# An antibody Fv against a DUF3572 domain-containing protein

Our target is a DUF3572 domain-containing protein from Hyphomicrobiales: MPRTQTAQPDVASLADSCLAYLAENPDELLAFMQFAGFDPDMLRRSVGSSALQHGLVDYFASNESILLALCANTGITPEAFMRVWQRLNPSG

Our starting Fv, with heavy (H:) and light (L:) chains each numbered sequentially, is: VH: EVQLLESGGGLVQPGGSLRLSCAASGFKFRYNDLSWVRQAPGKGLEWVSAIRYDDRGTYYADSVKGRFTISRDNSKNTLYLQMNSLRAEDTAVYYCARGGGEDEDPFGLWGRGTLVTVSS VL: QSVLTQPPSVSAAPGQKVTISCSGSSSLMEKNDISWYQQLPGTAPKLLIYDNNYRRSGIPDRFSGSKSGTSATLGITGLQTGDEADYYCGTYDKSLNRFVFGGGTKLTVL

Modelled complex:
Amino acid sequence: MPRTQTAQPDVASLADSCLAYLAENPDELLAFMQFAGFDPDMLRRSVGSSALQHGLVDYFASNESILLALCANTGITPEAFMRVWQRLNPSG
Amino acid sequence: EVQLLESGGGLVQPGGSLRLSCAASGFKFRYNDLSWVRQAPGKGLEWVSAIRYDDRGTYYADSVKGRFTISRDNSKNTLYLQMNSLRAEDTAVYYCARGGGEDEDPFGLWGRGTLVTVSS
Amino acid sequence: QSVLTQPPSVSAAPGQKVTISCSGSSSLMEKNDISWYQQLPGTAPKLLIYDNNYRRSGIPDRFSGSKSGTSATLGITGLQTGDEADYYCGTYDKSLNRFVFGGGTKLTVL
């Protein structure tokens, strides 16, 4: 059963979707790595870590065009994504 | 372009205090554990302290616990080490380094270091 | 004292191979992965190897790492005079939530 736009994705599954998108879009992957301070070795090592997951969610939340592209590709609603972002960033 | 830069080292008397700073450029501290590592003249590397990227904690070597306080300001992309009750054996070059925690960067990025001399 | 033990020095001629060992207690070595650092004179350390045997991007394949039992090894082949440096092993000790370094090994290229 596919996940619907009303379901709250957990942080890990949302971050996996973000990372899958970046893997198919190399220029965005490089921009993310510079934004969050992950070189290739650190990125490989950090898959599944809370730090990488937080960085991925923040990067997409701050870049409306790739956020909307991710949402179109996965069926996750922007509203559901931003609820996860807010949980990670309660003060804003 | 990605770098760490320490500052605040200098000469201080035993019992004195210093505050070291480490500024990051080219990336955001927010997603990274950070550590201080020191090296006394002619000696090996000694891990001093680490701070987690989130609220999960700060960690110290026994040699500095109770005297040193690590902190960070993510909005300024800056790491700090407050050093109190300094002793001659604290004399060292102090490096800022990225990572050092479980499943974190295994010190893939280092600053140039800043010299702290504790001498009467 | 939970420490990583390294020989104080090693030496070899240019073009030769050298190995540098790093050993510790079984509880430390079996639970934790080893990284290796090069420190050229007057410079900050540089990560060479992480997770026992993964070479950091940009490090020549003359550098290699392995771990077996309670010992880890850094191997350097095709030695160059520019490899003359101090080499440290290190690990995150999960049981103490602390990072520890070995005592360091001075490599001299004769």

Every structure and outcome here is a computational prediction, untested by experiment.

## The CDRs and the neighboring light-chain framework

We begin with H:P106W/L:Y50K/L:Y54L, which is predicted to weaken binding sharply. In the starting design, H:P106 in CDR-H3 rests against target R45, and L:Y54 in CDR-L2 grazes R44. The framework residue L:Y50 hydrogen-bonds to D41 and R44. The variant has no reliable pose. A lysine beside target arginines could be repelled, but we cannot single out one mutation.

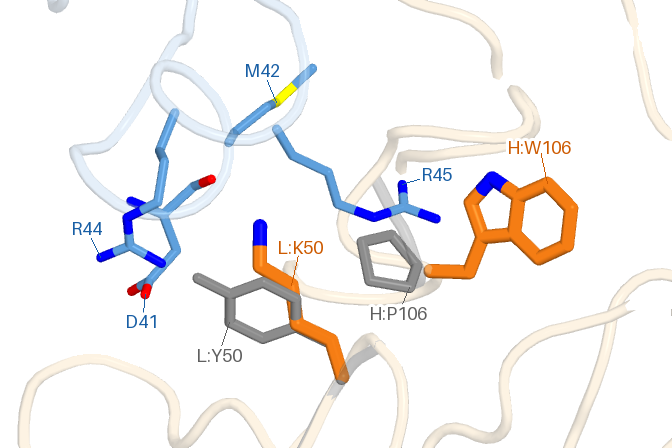
L:Y50K and H:P106W are overlaid on the earlier pose near D41, M42, R44 and R45, with old side chains gray, new ones orange and target residues blue. In every panel, a dashed line is a polar contact in that particular model; some don't hold up in repeat predictions, and the text doesn't count them.

For H:Y31W/H:Y53F/H:E104I, predicted affinity stays about level. H:Y31 in CDR-H1 lies against target F35, A36, F38, H54, G55 and D58, and hydrogen-bonds to D58. Tryptophan keeps only the packing on H54, G55 and D58. In CDR-H2, H:F53 gives up tyrosine's hydrogen bonds to the S50 and A51 backbone. Meanwhile, H:I104 adds packing on F38, M42, S46 and A51, so gains and losses may cancel. We stay with the starting design.

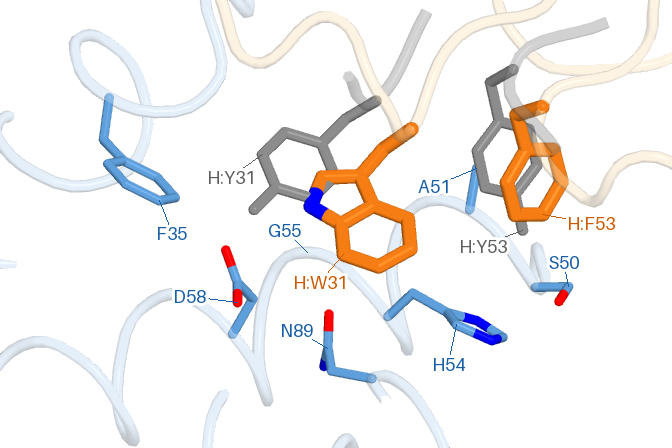
H:Y31W and H:Y53F are shown with target F35, S50, A51, H54 and D58.

Next comes H:G26R/H:R30N/H:Y31Q, and predicted affinity is much worse. All three sit in CDR-H1, where H:G26 brushes target Q34 and H:R30 hydrogen-bonds to H54. No dependable pose emerges. Glutamine lacks the broad ring of H:Y31, which is one possible cause.

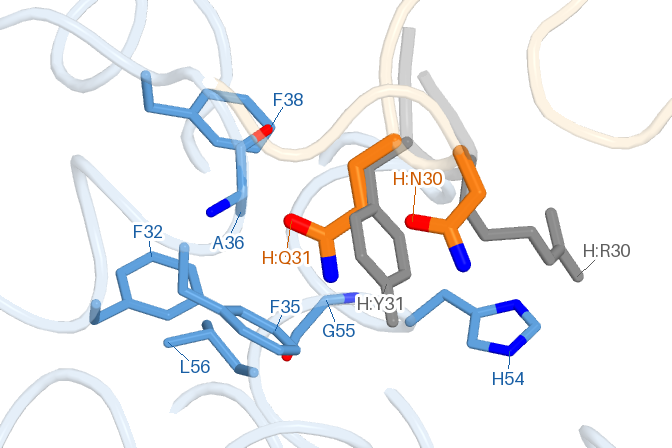
H:Y31Q and H:R30N are overlaid on the earlier pose near target F35, F38 and H54.

Under H:Y31H/L:D51E/L:R56H, modelled binding is worse, again without a trustworthy pose. Besides shrinking the ring at H:31, this alters the CDR-L2 salt bridges, from L:D51 to target R45 and from L:R56 to D39 and D41. Glutamate keeps its charge but reaches farther, while histidine is mostly neutral and probably replaces arginine poorly.

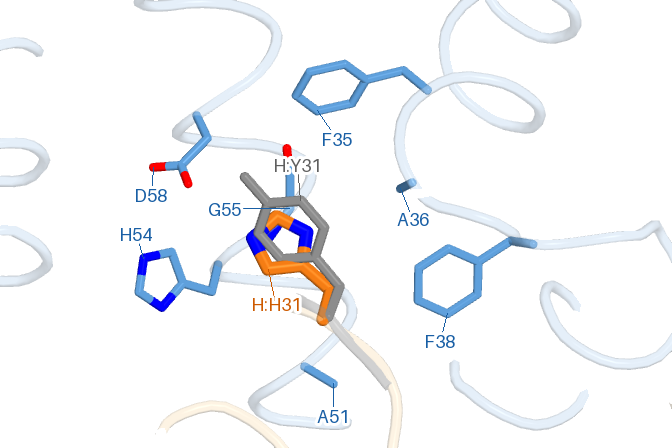
H:Y31H is overlaid on the earlier pose near target F35, F38, H54 and D58.

## Around target D41 and R45, and the F35–G37 turn

The L:Y50N variant is predicted to bind more tightly than the starting design. The tyrosine packed on target D41 and R45 and hydrogen-bonded to D41 and R44, whereas asparagine only skims the two arginines. Nearby, L:Y54 now packs against D41 and hydrogen-bonds to it. Perhaps the smaller residue lets its neighbor settle in, though the contacts alone do not explain the gain. This becomes our working design.

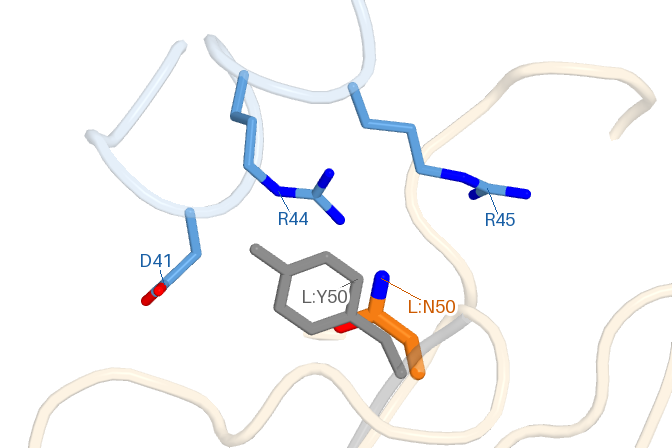
L:Y50N is shown with target D41, R44 and R45.

The prediction for H:K28P is a gain. In the working design, this CDR-H1 lysine makes only glancing contact with target F35, A36 and G37. Proline sits against A36 and G37, although H:F27 loses its packing on G37. The compact ring may suit these small residues and stiffen the binder's loop. We keep it.

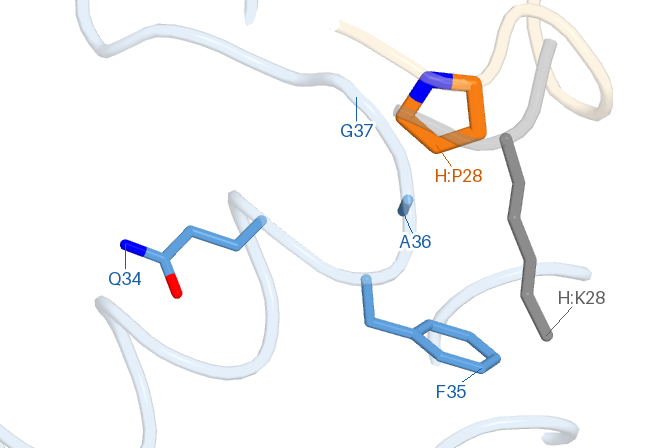
H:K28P is shown with target Q34, F35, A36 and G37.

H:N32Q/H:G100L/H:E104D is predicted to improve binding. H:N32 hardly reaches the target, but the longer glutamine hydrogen-bonds to the backbone of A36 and G37. In CDR-H3, H:L100 makes no lasting contact, and H:D104 retains the backbone hydrogen bond to target R45. H:G101 and H:E102 now bond to R45 through their backbones too, suggesting a better-placed loop. We carry all three mutations forward without knowing their separate contributions.

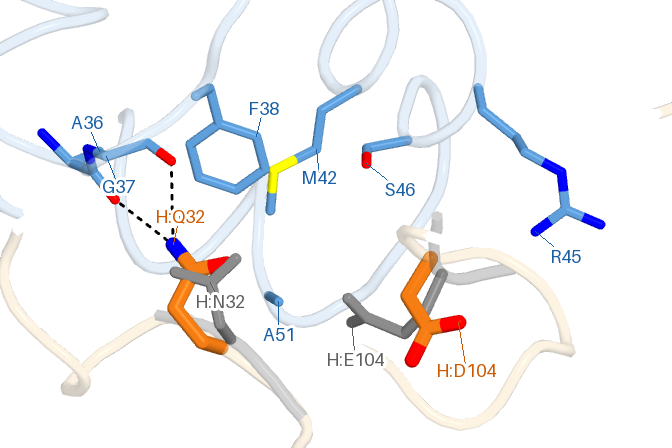
H:N32Q and H:E104D are shown with target A36, G37, M42 and R45.

For H:F29I/H:D105L/L:Y54K, computed affinity rises. H:D105 packed only on target M42, while leucine also covers D41 and R45. A nonpolar side chain plausibly suits methionine and the carbon stretches of its charged neighbors. H:I29, like the phenylalanine before it, has no steady contact, and L:K54 gives up the tyrosine's contacts with D41 and R44. L:R56 gains a salt bridge to D39 as H:R98 loses one, and H:Q32 lets go of A36. All three mutations join the working design.

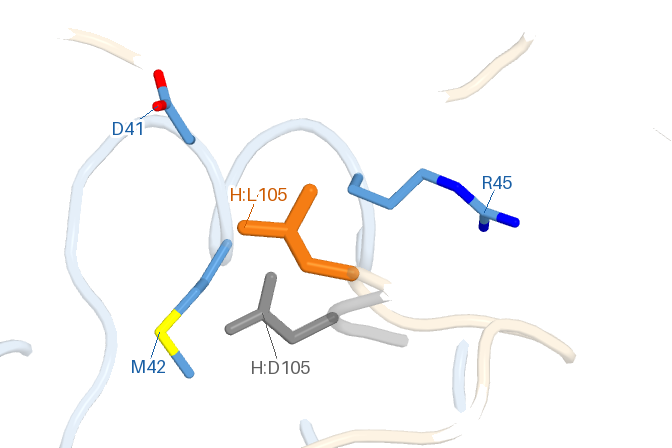
H:D105L is shown with target D41, M42 and R45.

## The polar contacts of CDR-H3 and its neighbors

We turn to H:Q32K/H:G101R/L:S57V, where predicted affinity is far lower and the pose is unresolved. In the working design, H:Q32 hydrogen-bonds to the target G37 backbone, H:G101 to R45, and L:S57 to D41 through both backbone and side chain. Valine has no hydroxyl to offer, and arginine would bring positive charge near R45. Either could contribute.

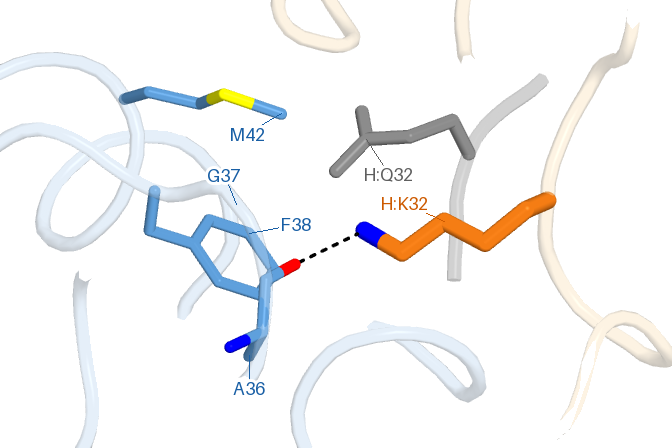
H:Q32K is shown with target A36, G37, F38 and M42.

Under H:G101D alone, modelled binding is much worse. Yet the backbone hydrogen bond to target R45 survives, and new ones link H:Q32 to A36 and H:D103 to S46. The contacts do not account for the loss. Since both aspartate and arginine appear in poor variants, the loop may need glycine's flexibility here.

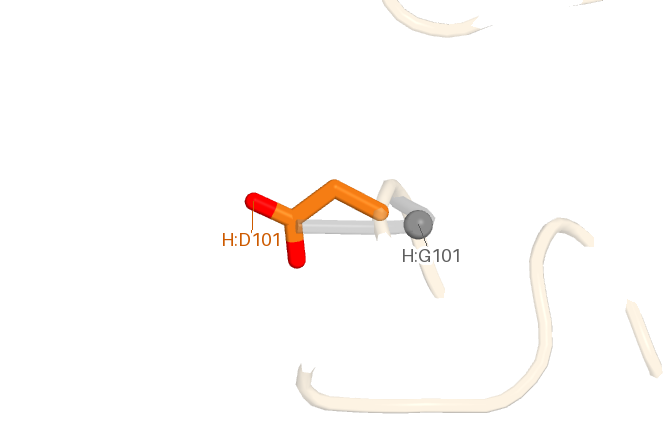
H:G101D is shown with no target residue close enough to draw.

The H:F27L/H:Y31N/H:Y53L variant is predicted to bind far less tightly than the working design. H:L27, like the phenylalanine, makes only light contact. H:N31 still hydrogen-bonds to target D58, but of tyrosine's broad packing only H54 remains. H:L53 keeps A51 while losing S50 and H54. New contacts elsewhere apparently cannot make up for the missing rings.

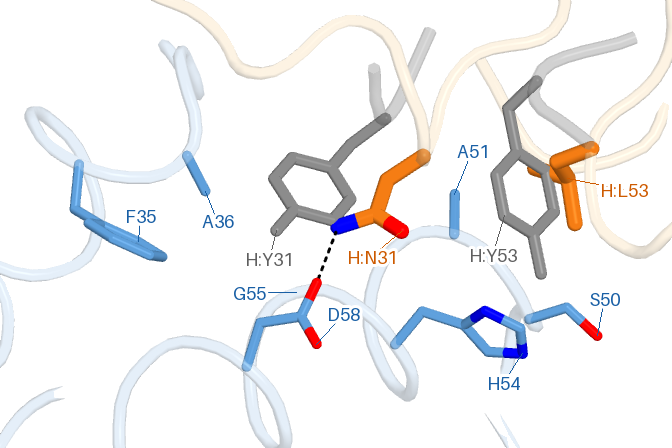
H:Y31N and H:Y53L are shown with target F35, S50, A51, H54 and D58.

The prediction for H:Y53F/L:N50D/L:S57G is a large loss. H:F53 preserves the packing but drops the hydrogen bond to the target S50 backbone. L:G57 keeps only its backbone bond to D41, and L:D50 remains at the fringe of R45. H:R30 also loses its links to D58 and N89. H:Y53F appeared earlier in a variant that held level, so we cannot simply blame that hydroxyl.

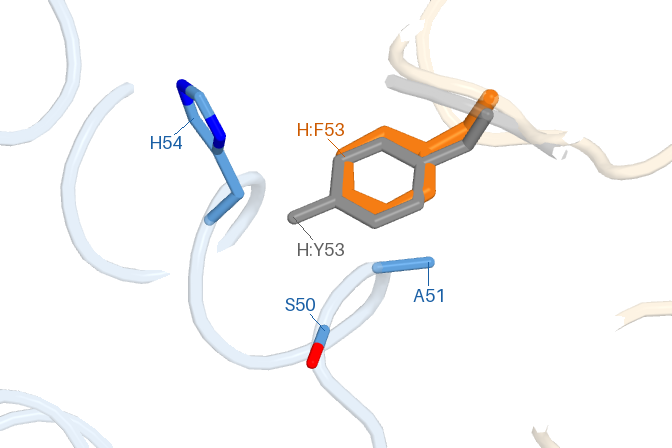
H:Y53F is shown with target S50, A51 and H54.

H:R98L/H:E102D/H:D103H, all in CDR-H3, is predicted to weaken binding greatly. H:L98 largely loses arginine's packing on target M42, and H:D102 loses glutamate's faint contact with R45. H:H103 trades packing on S49 for a hydrogen bond to the G48 backbone. H:G101 also releases R45, and H:L105 leaves D41, which suggests the loop has shifted.

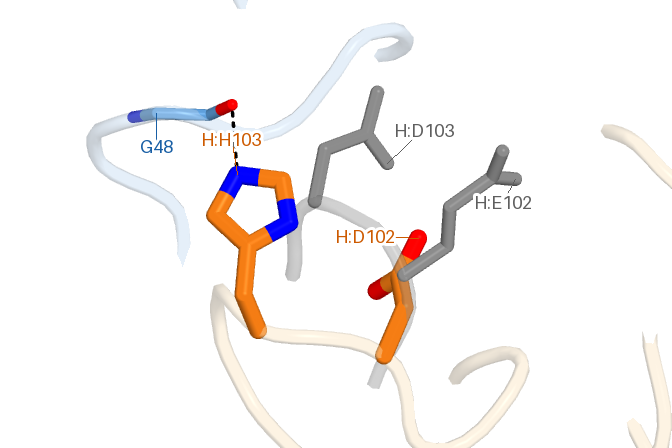
H:D103H and H:E102D are shown near target G48, with the old binder overlaid on the new pose.

## CDR-H1 and the flanking loops

For H:Y31L/L:R56K/L:S57E, computed affinity falls steeply, and no convincing pose is found. Leucine removes the ring and hydroxyl that face target H54 and D58. Lysine may bridge D39 and D41 less well than the forked tip of L:R56, and glutamate puts negative charge where L:S57 bonds to the acidic D41.

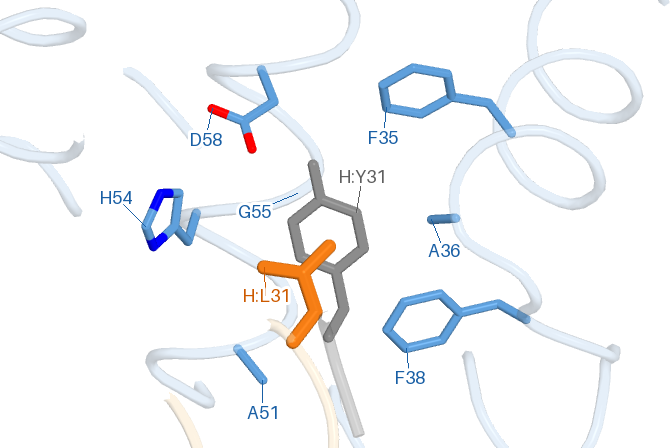
H:Y31L is shown with target F35, F38, H54 and D58.

Now take H:Y31F by itself: predicted affinity is far worse, with no reliable pose. Only the hydroxyl is removed, which points to its hydrogen bond with target D58. That bond did not rescue the asparagine variant, however, and the tryptophan variant held level without it, perhaps helped by its other mutations. Tyrosine probably suits this site because it combines broad packing with a polar tip.

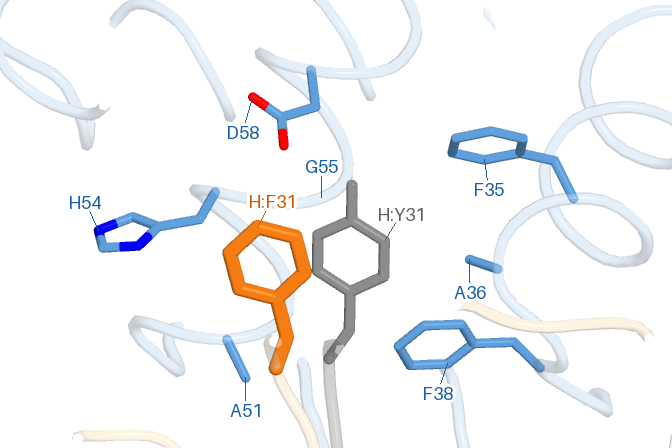
H:Y31F is shown with target F35, F38, H54 and D58.

Under H:P28W/H:Y53S/H:D104Q, modelled binding is much worse, and the pose is uncertain. H:P28 now nestles against target F35 and A36, where tryptophan may be too bulky. Serine removes the H:Y53 ring from S50, A51 and H54, while H:D104 had only slight contact with R45 and S46. The individual effects remain unknown.

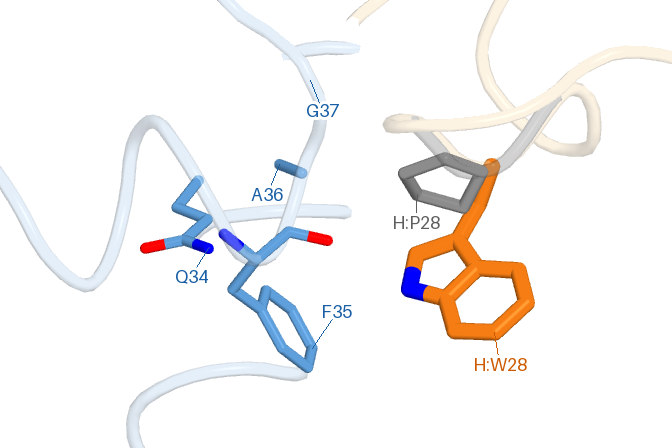
H:P28W is overlaid on the earlier pose near target Q34, F35, A36 and G37.

## What this target wants

The best design carries H:K28P/H:F29I/H:N32Q/H:G100L/H:E104D/H:D105L/L:Y50N/L:Y54K. It has a confidently modelled interface and is predicted to bind far better than the starting design.

Its sequence is: VH: EVQLLESGGGLVQPGGSLRLSCAASGFPIRYQDLSWVRQAPGKGLEWVSAIRYDDRGTYYADSVKGRFTISRDNSKNTLYLQMNSLRAEDTAVYYCARGLGEDDLPFGLWGRGTLVTVSS VL: QSVLTQPPSVSAAPGQKVTISCSGSSSLMEKNDISWYQQLPGTAPKLLINDNNKRRSGIPDRFSGSKSGTSATLGITGLQTGDEADYYCGTYDKSLNRFVFGGGTKLTVL

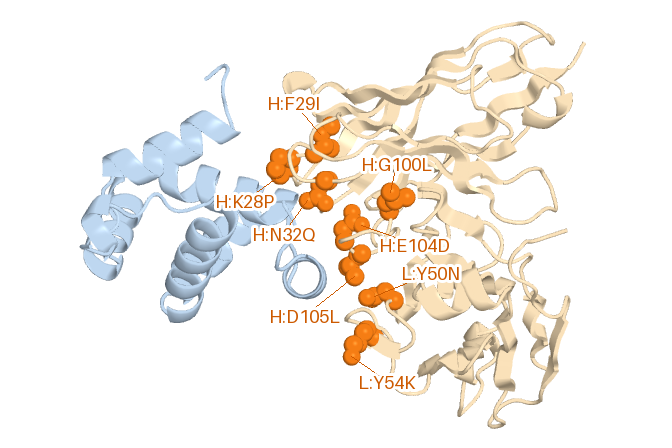
The whole final complex shows the target in pale blue, the binder in pale orange and the side chains that differ from the start as orange spheres.

The predictions favor tyrosine at H:31, spanning target F35, F38 and H54 and bonding to D58, with H:R30 pairing with D58 beside it. They favor a compact proline at H:28 against F35 and A36, and glycine at H:101, whose backbone meets R45. With less certainty, because these positions changed only in groups, they favor an aromatic ring at H:53, a glutamine at H:32 that reaches the G37 backbone, and leucine at H:105 beside H:R98 over M42.

On the light chain, the models prefer asparagine to tyrosine at L:50. They also retain complementary partners for the target's charges: L:D51 for R45, L:R56 for D39 and D41, and the L:S57 hydroxyl for D41.

The clearest things to avoid are losing the hydroxyl at H:31 and putting aspartate at H:101. Smaller side chains at H:31, nonaromatic ones at H:53 and replacements at L:56 or L:57 also appear only in variants predicted to bind worse.